Biochemist: The target is a putative immunity protein from Rothia dentocariosa, and the binder is a 70-residue minibinder.

Target: METLQSAPDPKDLTLSIDERRELIVWAADCMYRILPIFEKQYPADPRLRQGLAAVAEFNRGALSVGTMRQHALLCHATARDCETPSAQAVARACGHAIAIAHMGAHARNIERYTRKVL

Starting binder: NSDELFARVDLEKLAREVKAEVARTGASADVAGRRVVVAYLRKNGIDVDEDDASELIMKVLTAYDERQRQ

Here is the predicted structure of the unmutated complex.
Amino acid sequence: METLQSAPDPKDLTLSIDERRELIVWAADCMYRILPIFEKQYPADPRLRQGLAAVAEFNRGALSVGTMRQHALLCHATARDCETPSAQAVARACGHAIAIAHMGAHARNIERYTRKVL
Amino acid sequence: NSDELFARVDLEKLAREVKAEVARTGASADVAGRRVVVAYLRKNGIDVDEDDASELIMKVLTAYDERQRQ
């Protein structure tokens, strides 16, 4: 990803809170559509669904950006526990979707990971 | 493997650099965190994928947040 490996103008790295709230809702909707791929393989693991549910709390102003980073980190940890590429891709996509809370550029990753799963 | 990378990185040092970058530029902690981590990876010749880079940035920002509470 060029924005993580390059040093672009800082104003290209983040969006306003209102823009991030719109993007993260879109991203969460995308994740809910592919979440069954993960949950069919790991039906007792709540970590991805918990992170996606936190999006609504974030949008209400009930959760900090820092708390959302913890959910995103937990999704990436979940991906490392996955035994299949499809479940791992779903977990990574969820991590990026939730990370939109702190940096809107993560929205570009959603389409890429969605293709890997579908 | 990414756990091995993250264990080698001095998160507290990078969190202090984030604070300095915020003070120097007035950037948000999120922008400053990305700058600090990207510069660190370049300086040390560390080639990581987007997932590891994102995780490292978030781990550094977590350490920064914890320092700000103290």

How does the binder sit?

Structural biologist: All the structures and binding effects here are predictions rather than measurements. The binder's fourth helix makes most of the contact with a largely helical, arginine-rich surface. Its E50 pairs with target R112, D51 with R92, E55 with R80 and R92, and D65 with R69. Binder M58 lies against target R69, A72 and L73. From helix 3, D30 also pairs with target R69 and R34 rests on L13 and M103, while D3 in helix 1 reaches target R80.

Biochemist: What does the mutation D51H do in helix 4?

Structural biologist: The modelled interaction gets much stronger, so H51 is carried forward. The aspartate paired with target R92 and hydrogen-bonded to H96 and Y113. Histidine keeps the H96 bond and lies against R92 and Y113. Binder E50 also gains a hydrogen bond and packing with Y113. The ring's fit seems to outweigh the loss of the salt bridges from binder D51 and E55 to R92.

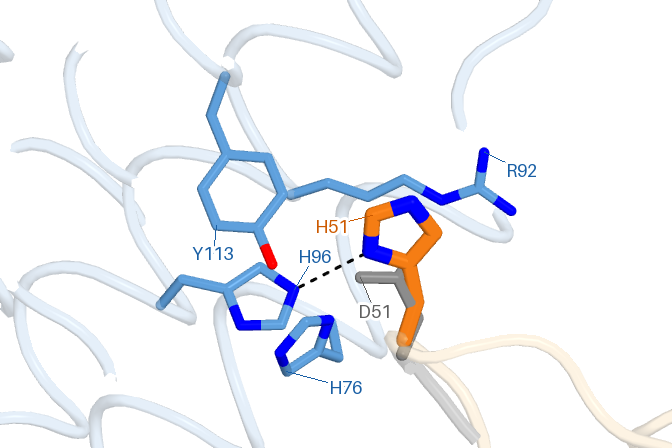
D51H beside target H76, R92, H96 and Y113, with the old side chain gray, the new one orange and target residues blue. Throughout, dashed lines are the polar contacts of just the one model drawn; a bond that most other predictions lack is treated as absent in the text.

Biochemist: And E55K, a turn along that helix?

Structural biologist: It is expected to hurt badly, and the binder can no longer be placed reliably. E55 lies against target L73 and H76 and pairs with R80. Lysine would probably turn that attraction into repulsion.

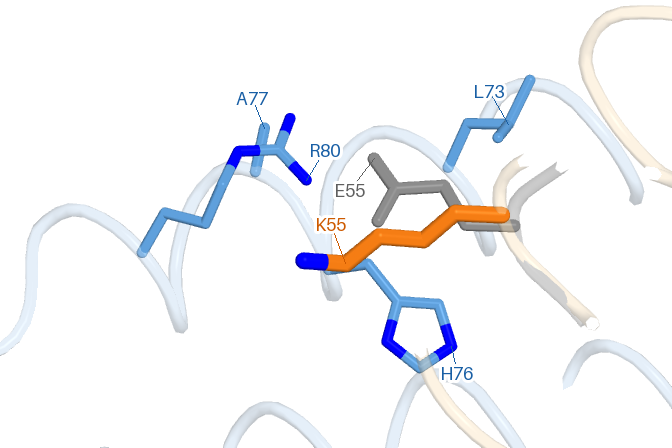
E55K overlaid on the earlier design's pose, with target L73, H76 and R80.

Biochemist: What about V38I in helix 3?

Structural biologist: The modelled interaction is essentially unchanged. Valine has no consistent target contact, and isoleucine only grazes target Q5, so the extra carbon apparently finds little to do. V38 stays.

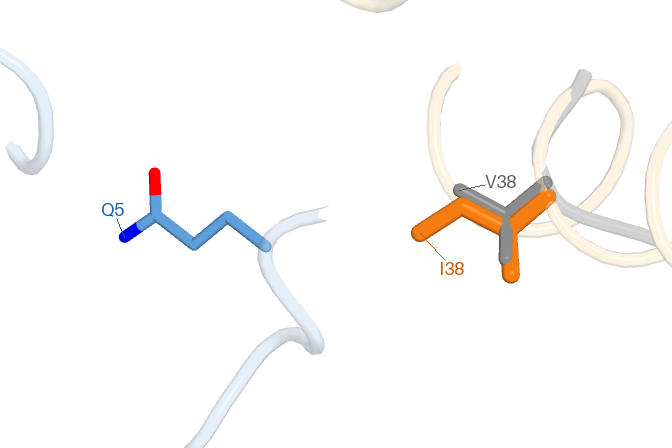
V38I near target Q5.

Biochemist: How does D30S+E50R fare?

Structural biologist: Predicted binding falls sharply, with no dependable placement. D30 pairs with target R69 and hydrogen-bonds to H102, while E50 engages R112 and Y113. Both acids disappear and a positive charge arrives near R112, so either mutation could be responsible.

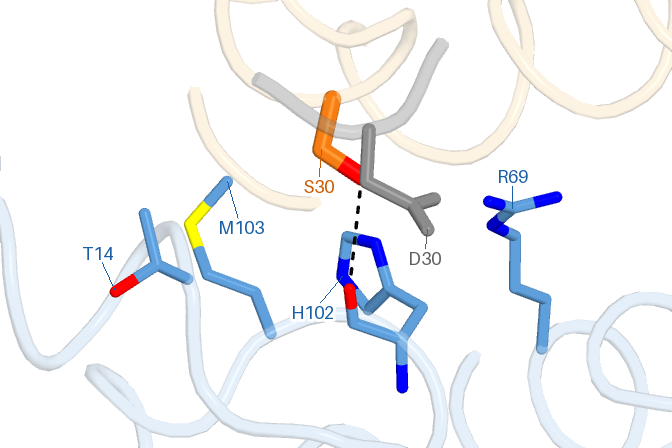
D30S with target T14, R69, H102 and M103.

Biochemist: Suppose we take L61Y, in helix 4?

Structural biologist: The modelled interaction becomes far weaker, and the binding geometry is uncertain. Leucine rests against target R69, the partner of binder D30 and D65. A bulkier ring might crowd that arrangement.

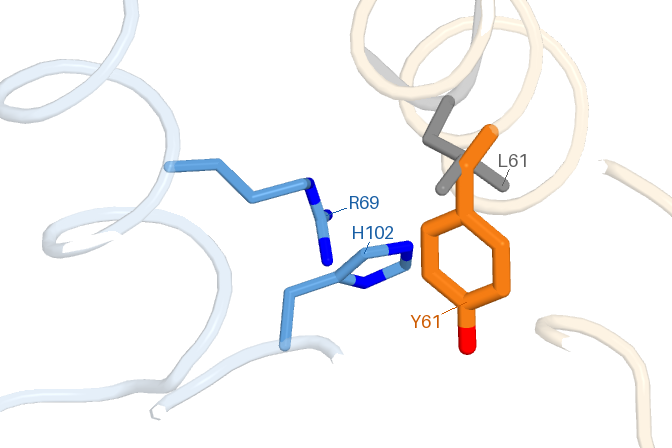
L61Y beside target R69 and H102.

Biochemist: What about D30Y+R69E, where R69 is the binder's own?

Structural biologist: That variant is expected to hurt greatly, and no clear binding mode emerges. Tyrosine cannot preserve D30's salt bridge to target R69, whereas the binder's R69 has no stable target contact to lose. That makes position 30 the likelier cause, though the pair doesn't isolate it.

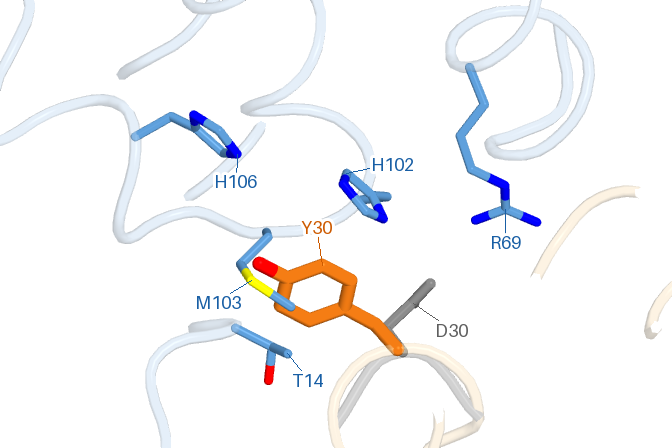
D30Y overlaid on the earlier design's pose, with target R69, H102, M103 and H106.

Biochemist: Back in helix 4, what happens with K59F?

Structural biologist: The modelled interaction weakens drastically, leaving the binder's position unresolved. K59 lies along target L73 with its charge near R80. Phenylalanine would remove that repulsion, so the contacts don't readily explain the result. Perhaps a rigid ring fits less well than a flexible chain.

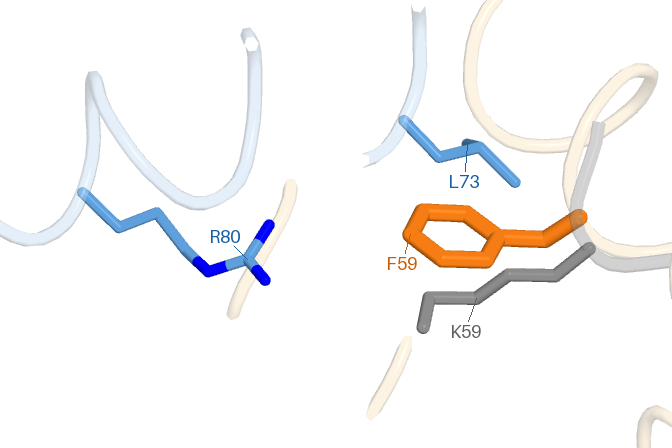
K59F with target L73 and R80.

Biochemist: And R34Y+D47E, in helix 3 and the following loop?

Structural biologist: Together they are expected to help, and both join H51 in the best design so far. R34 touches target M103, while tyrosine spreads across A7, L13 and M103. Binder V31 also settles against target P10. Neither acid at 47 holds a target contact, so an aromatic ring on a nonpolar patch is the plausible explanation, though it isn't isolated.

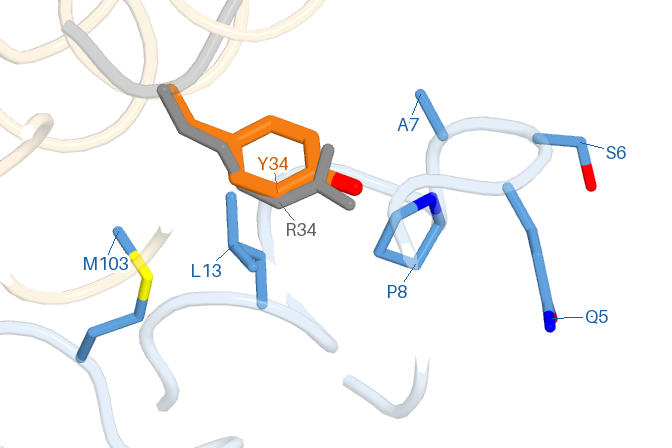
R34Y among target Q5, A7, P8, L13 and M103.

Biochemist: What comes of Y34R+H51N?

Structural biologist: The modelled interaction gets weaker. Arginine still reaches target L13 and M103 but lets go of A7. Asparagine hydrogen-bonds to target H96 and Y113 and touches H76 and R92, without histidine's packing against Y113. Binder E55 regains target R92, but binder V31 and M58 lose P10 and H102 respectively. Either lost ring could matter, and both are retained.

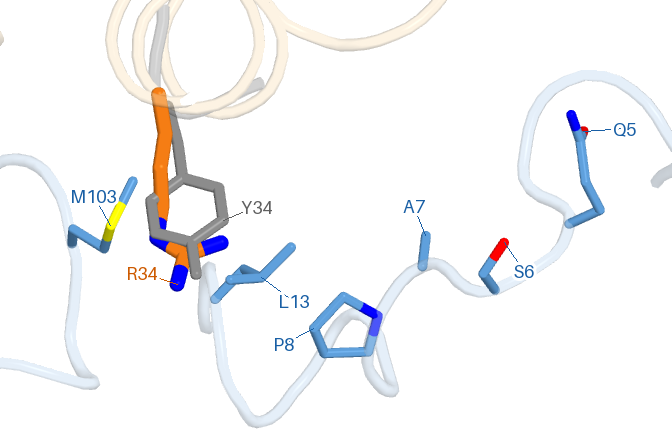
Y34R among target Q5, A7, P8, L13 and M103.

Biochemist: What about D49E, in the loop before helix 4?

Structural biologist: It is expected to hurt a great deal. Aspartate only brushes target R92, and glutamate has no lasting contact. Binder H51 gains a hydrogen bond to target Y113 and E55 pairs with R92, but binder E50 loses Y113 and V31 loses P10. The longer side chain may shift the loop and its neighbors.

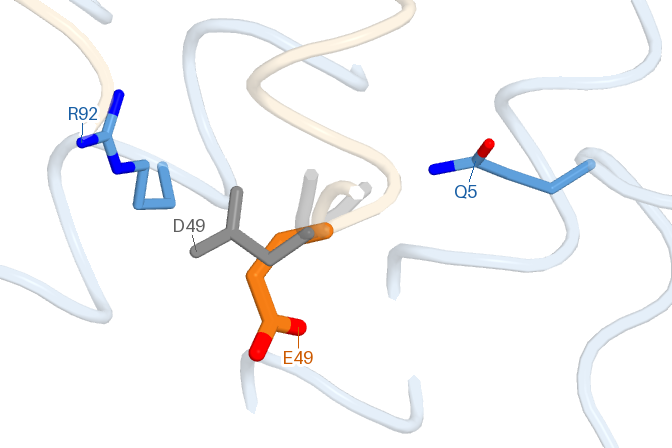
D49E with target Q5 and R92.

Biochemist: How about Y34L+E55N?

Structural biologist: Predicted binding is far weaker, with no trustworthy arrangement of the complex. Leucine offers less surface than Y34 for target A7, L13 and M103, and asparagine cannot keep E55's salt bridge to R80. Their separate costs are unknown.

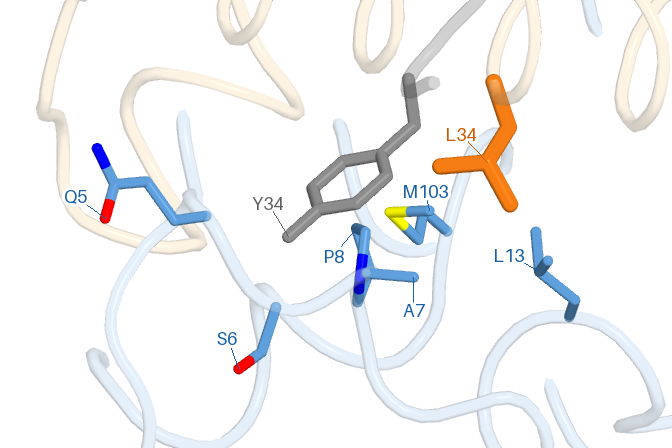
Y34L with target Q5, A7, L13 and M103.

Biochemist: And E50F, at the start of helix 4?

Structural biologist: This should hurt severely according to the prediction, which no longer settles on a binding mode. E50 sits near the like charge of target E2, but it pairs with R112 and hydrogen-bonds to Y113. Phenylalanine can form neither bond, which probably costs more than removing the repulsion gains.

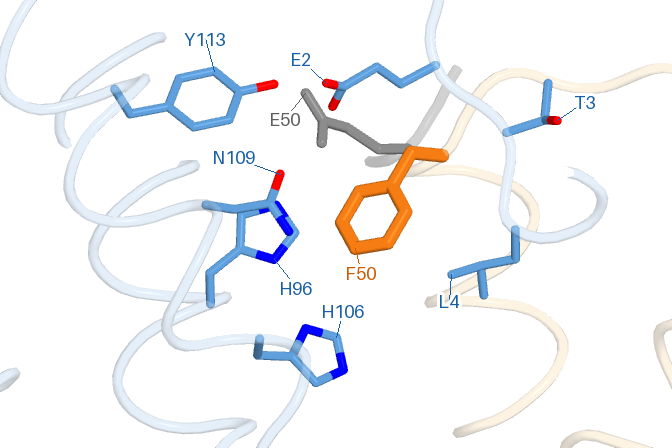
E50F among target E2, L4, H96, N109 and Y113.

Biochemist: What does L5F+D30E do, in helices 1 and 3?

Structural biologist: The modelled interaction gets stronger, and both are carried forward. Neither residue at 5 keeps a target contact. E30 retains the salt bridge to target R69 and the packing against H102, but drops the H102 hydrogen bond. Binder Y34 loses target M103, and binder M58 loses H102. These contacts don't explain the gain, and neither mutation can take sole credit.

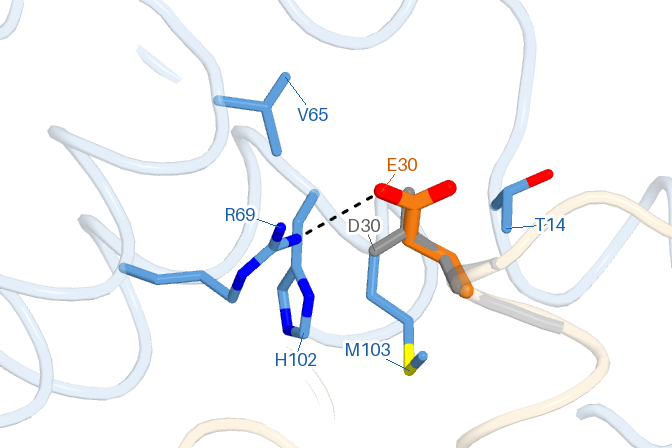
D30E with target V65, R69, H102 and M103.

Biochemist: What about M58H, midway along helix 4?

Structural biologist: A large loss in predicted binding follows, and the placement becomes unreliable. Methionine fits against target R69, A72 and L73. Histidine is more polar and less pliable, which probably suits that mostly nonpolar contact poorly.

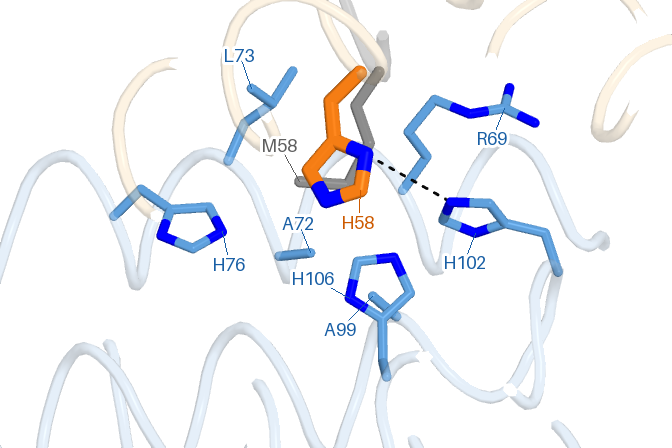
M58H among target R69, A72, L73, H76 and H102.

Biochemist: And D49N in the loop?

Structural biologist: It is expected to make little difference, so D49 stays. Its glancing contacts with target M1 and R92 disappear, while binder Y34, E50 and E55 pick up target M103, K116 and R92 respectively. Set beside D49E, this suggests that length matters more than charge here.

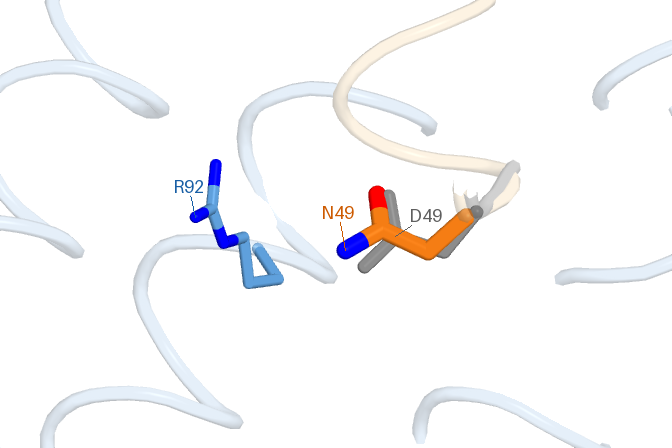
D49N near target R92.

Biochemist: How does H51Y+K59R turn out?

Structural biologist: The modelled interaction is much weaker. Tyrosine gives up histidine's contacts with target H96 and Y113, lying instead against H76, A79 and R92 and hydrogen-bonding to H76. R59 loses lysine's contact with target L73 but remains near the positive R80. Binder M58 gains target H76, while binder D3 loses its salt bridge to R80. The larger ring may not fit histidine's niche, but either mutation could do the damage.

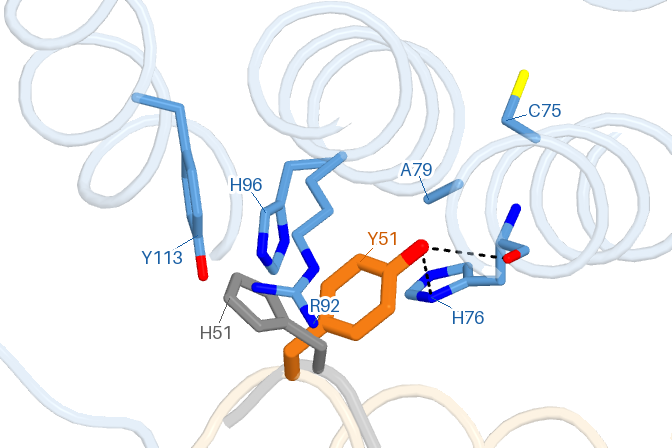
H51Y among target H76, A79, R92, H96 and Y113.

Biochemist: What about E30N+M58F?

Structural biologist: Expect it to hurt markedly, as the prediction cannot position the binder with confidence. Asparagine removes the charge that pairs with target R69, and phenylalanine puts a stiff ring where methionine adapts to R69, A72 and L73. Both are plausible causes.

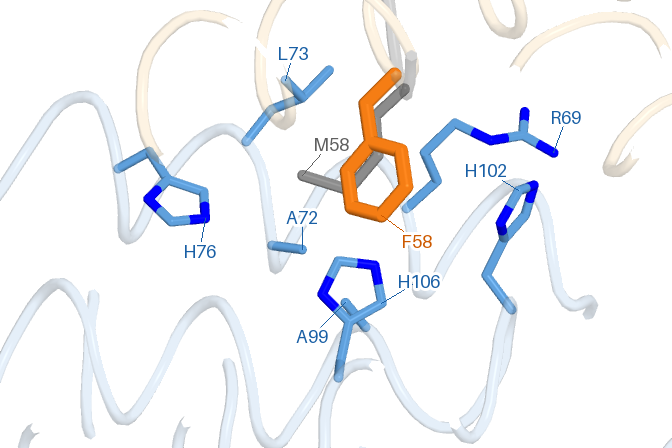
M58F among target R69, A72, L73, H76 and H102.

Biochemist: And Y34F+D65G?

Structural biologist: The modelled interaction gets far weaker, and how the binder sits is unclear. In the best design so far, Y34 lies against target L4 and L13 and hydrogen-bonds to the L4 backbone. Phenylalanine lacks the hydroxyl, while glycine removes D65's salt bridge to target R69 and may loosen helix 4. The effects can't be separated.

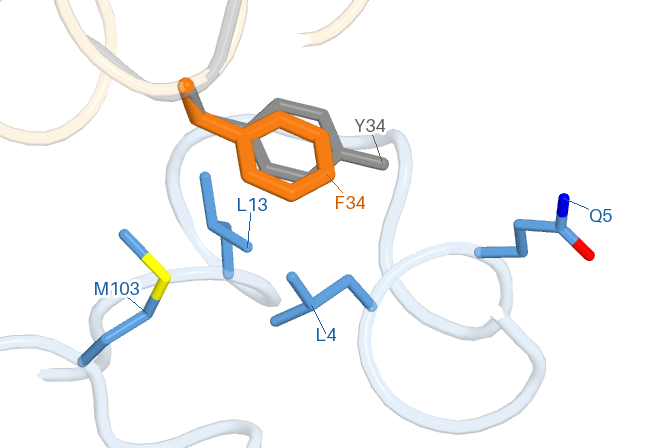
Y34F overlaid on the earlier design's pose, with target L4, Q5, L13 and M103.

Biochemist: What happens with V31Q+E50R?

Structural biologist: The pair is expected to hurt. Glutamine trades valine's packing against target P10 for fleeting contacts with P10, K11 and T14. R50 finds a salt bridge to target E2, but loses Y113 and faces R112 with a like charge. Binder E55 regains target R92, yet the new pairings apparently don't cover the losses from the combined mutations.

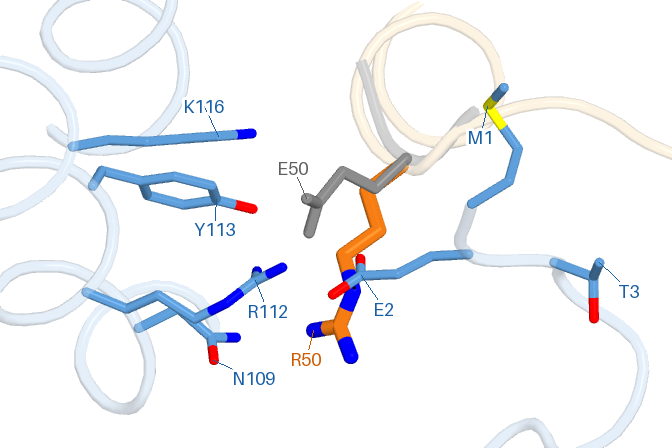
E50R with target E2, R112, Y113 and K116.

Biochemist: Which design comes out best overall?

Structural biologist: The one carrying L5F+D30E+R34Y+D47E+D51H. Its modelled interaction is much stronger than the starting design's, and its interface is confidently predicted.

Final binder: NSDEFFARVDLEKLAREVKAEVARTGASAEVAGYRVVVAYLRKNGIEVDEHDASELIMKVLTAYDERQRQ

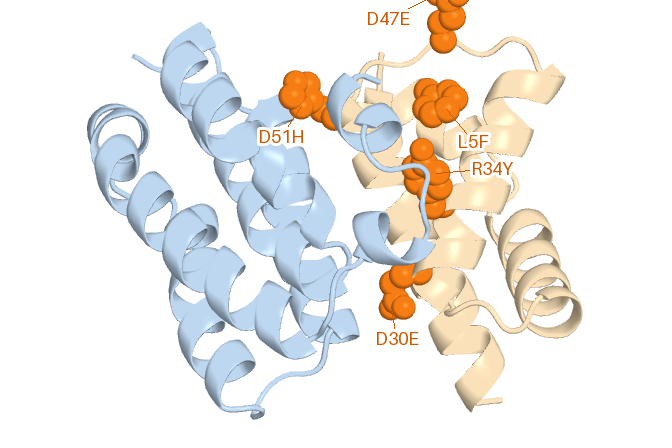
The final complex, with the target pale blue, the binder pale orange and side chains that differ from the start as orange spheres.

Biochemist: So what does this target want from a binder?

Structural biologist: The predictions favor acids facing its arginines: binder E30 and D65 at target R69, E55 and D3 at R80, and E50 at R112 and Y113. The evidence is most direct for 50 and 55. Target R92 is the exception, since histidine at binder 51, fitted against it, H96 and Y113, does much better than aspartate.

They also favor shaped packing: methionine at binder 58, leucine at 61 and lysine at 59 along the target stretch from R69 to L73, where binder T62 hydrogen-bonds to Q70. Tyrosine at binder 34 and valine at 31 appear to suit the patch around target L4, P10 and L13, though that evidence comes from paired mutations. Binder 49 seems to need a short side chain.

The predictions argue against reversing or removing the interface acids at binder 30, 50 and 55, putting rings at 58, 59 or 61, and lengthening 49, even when the change adds a salt bridge elsewhere.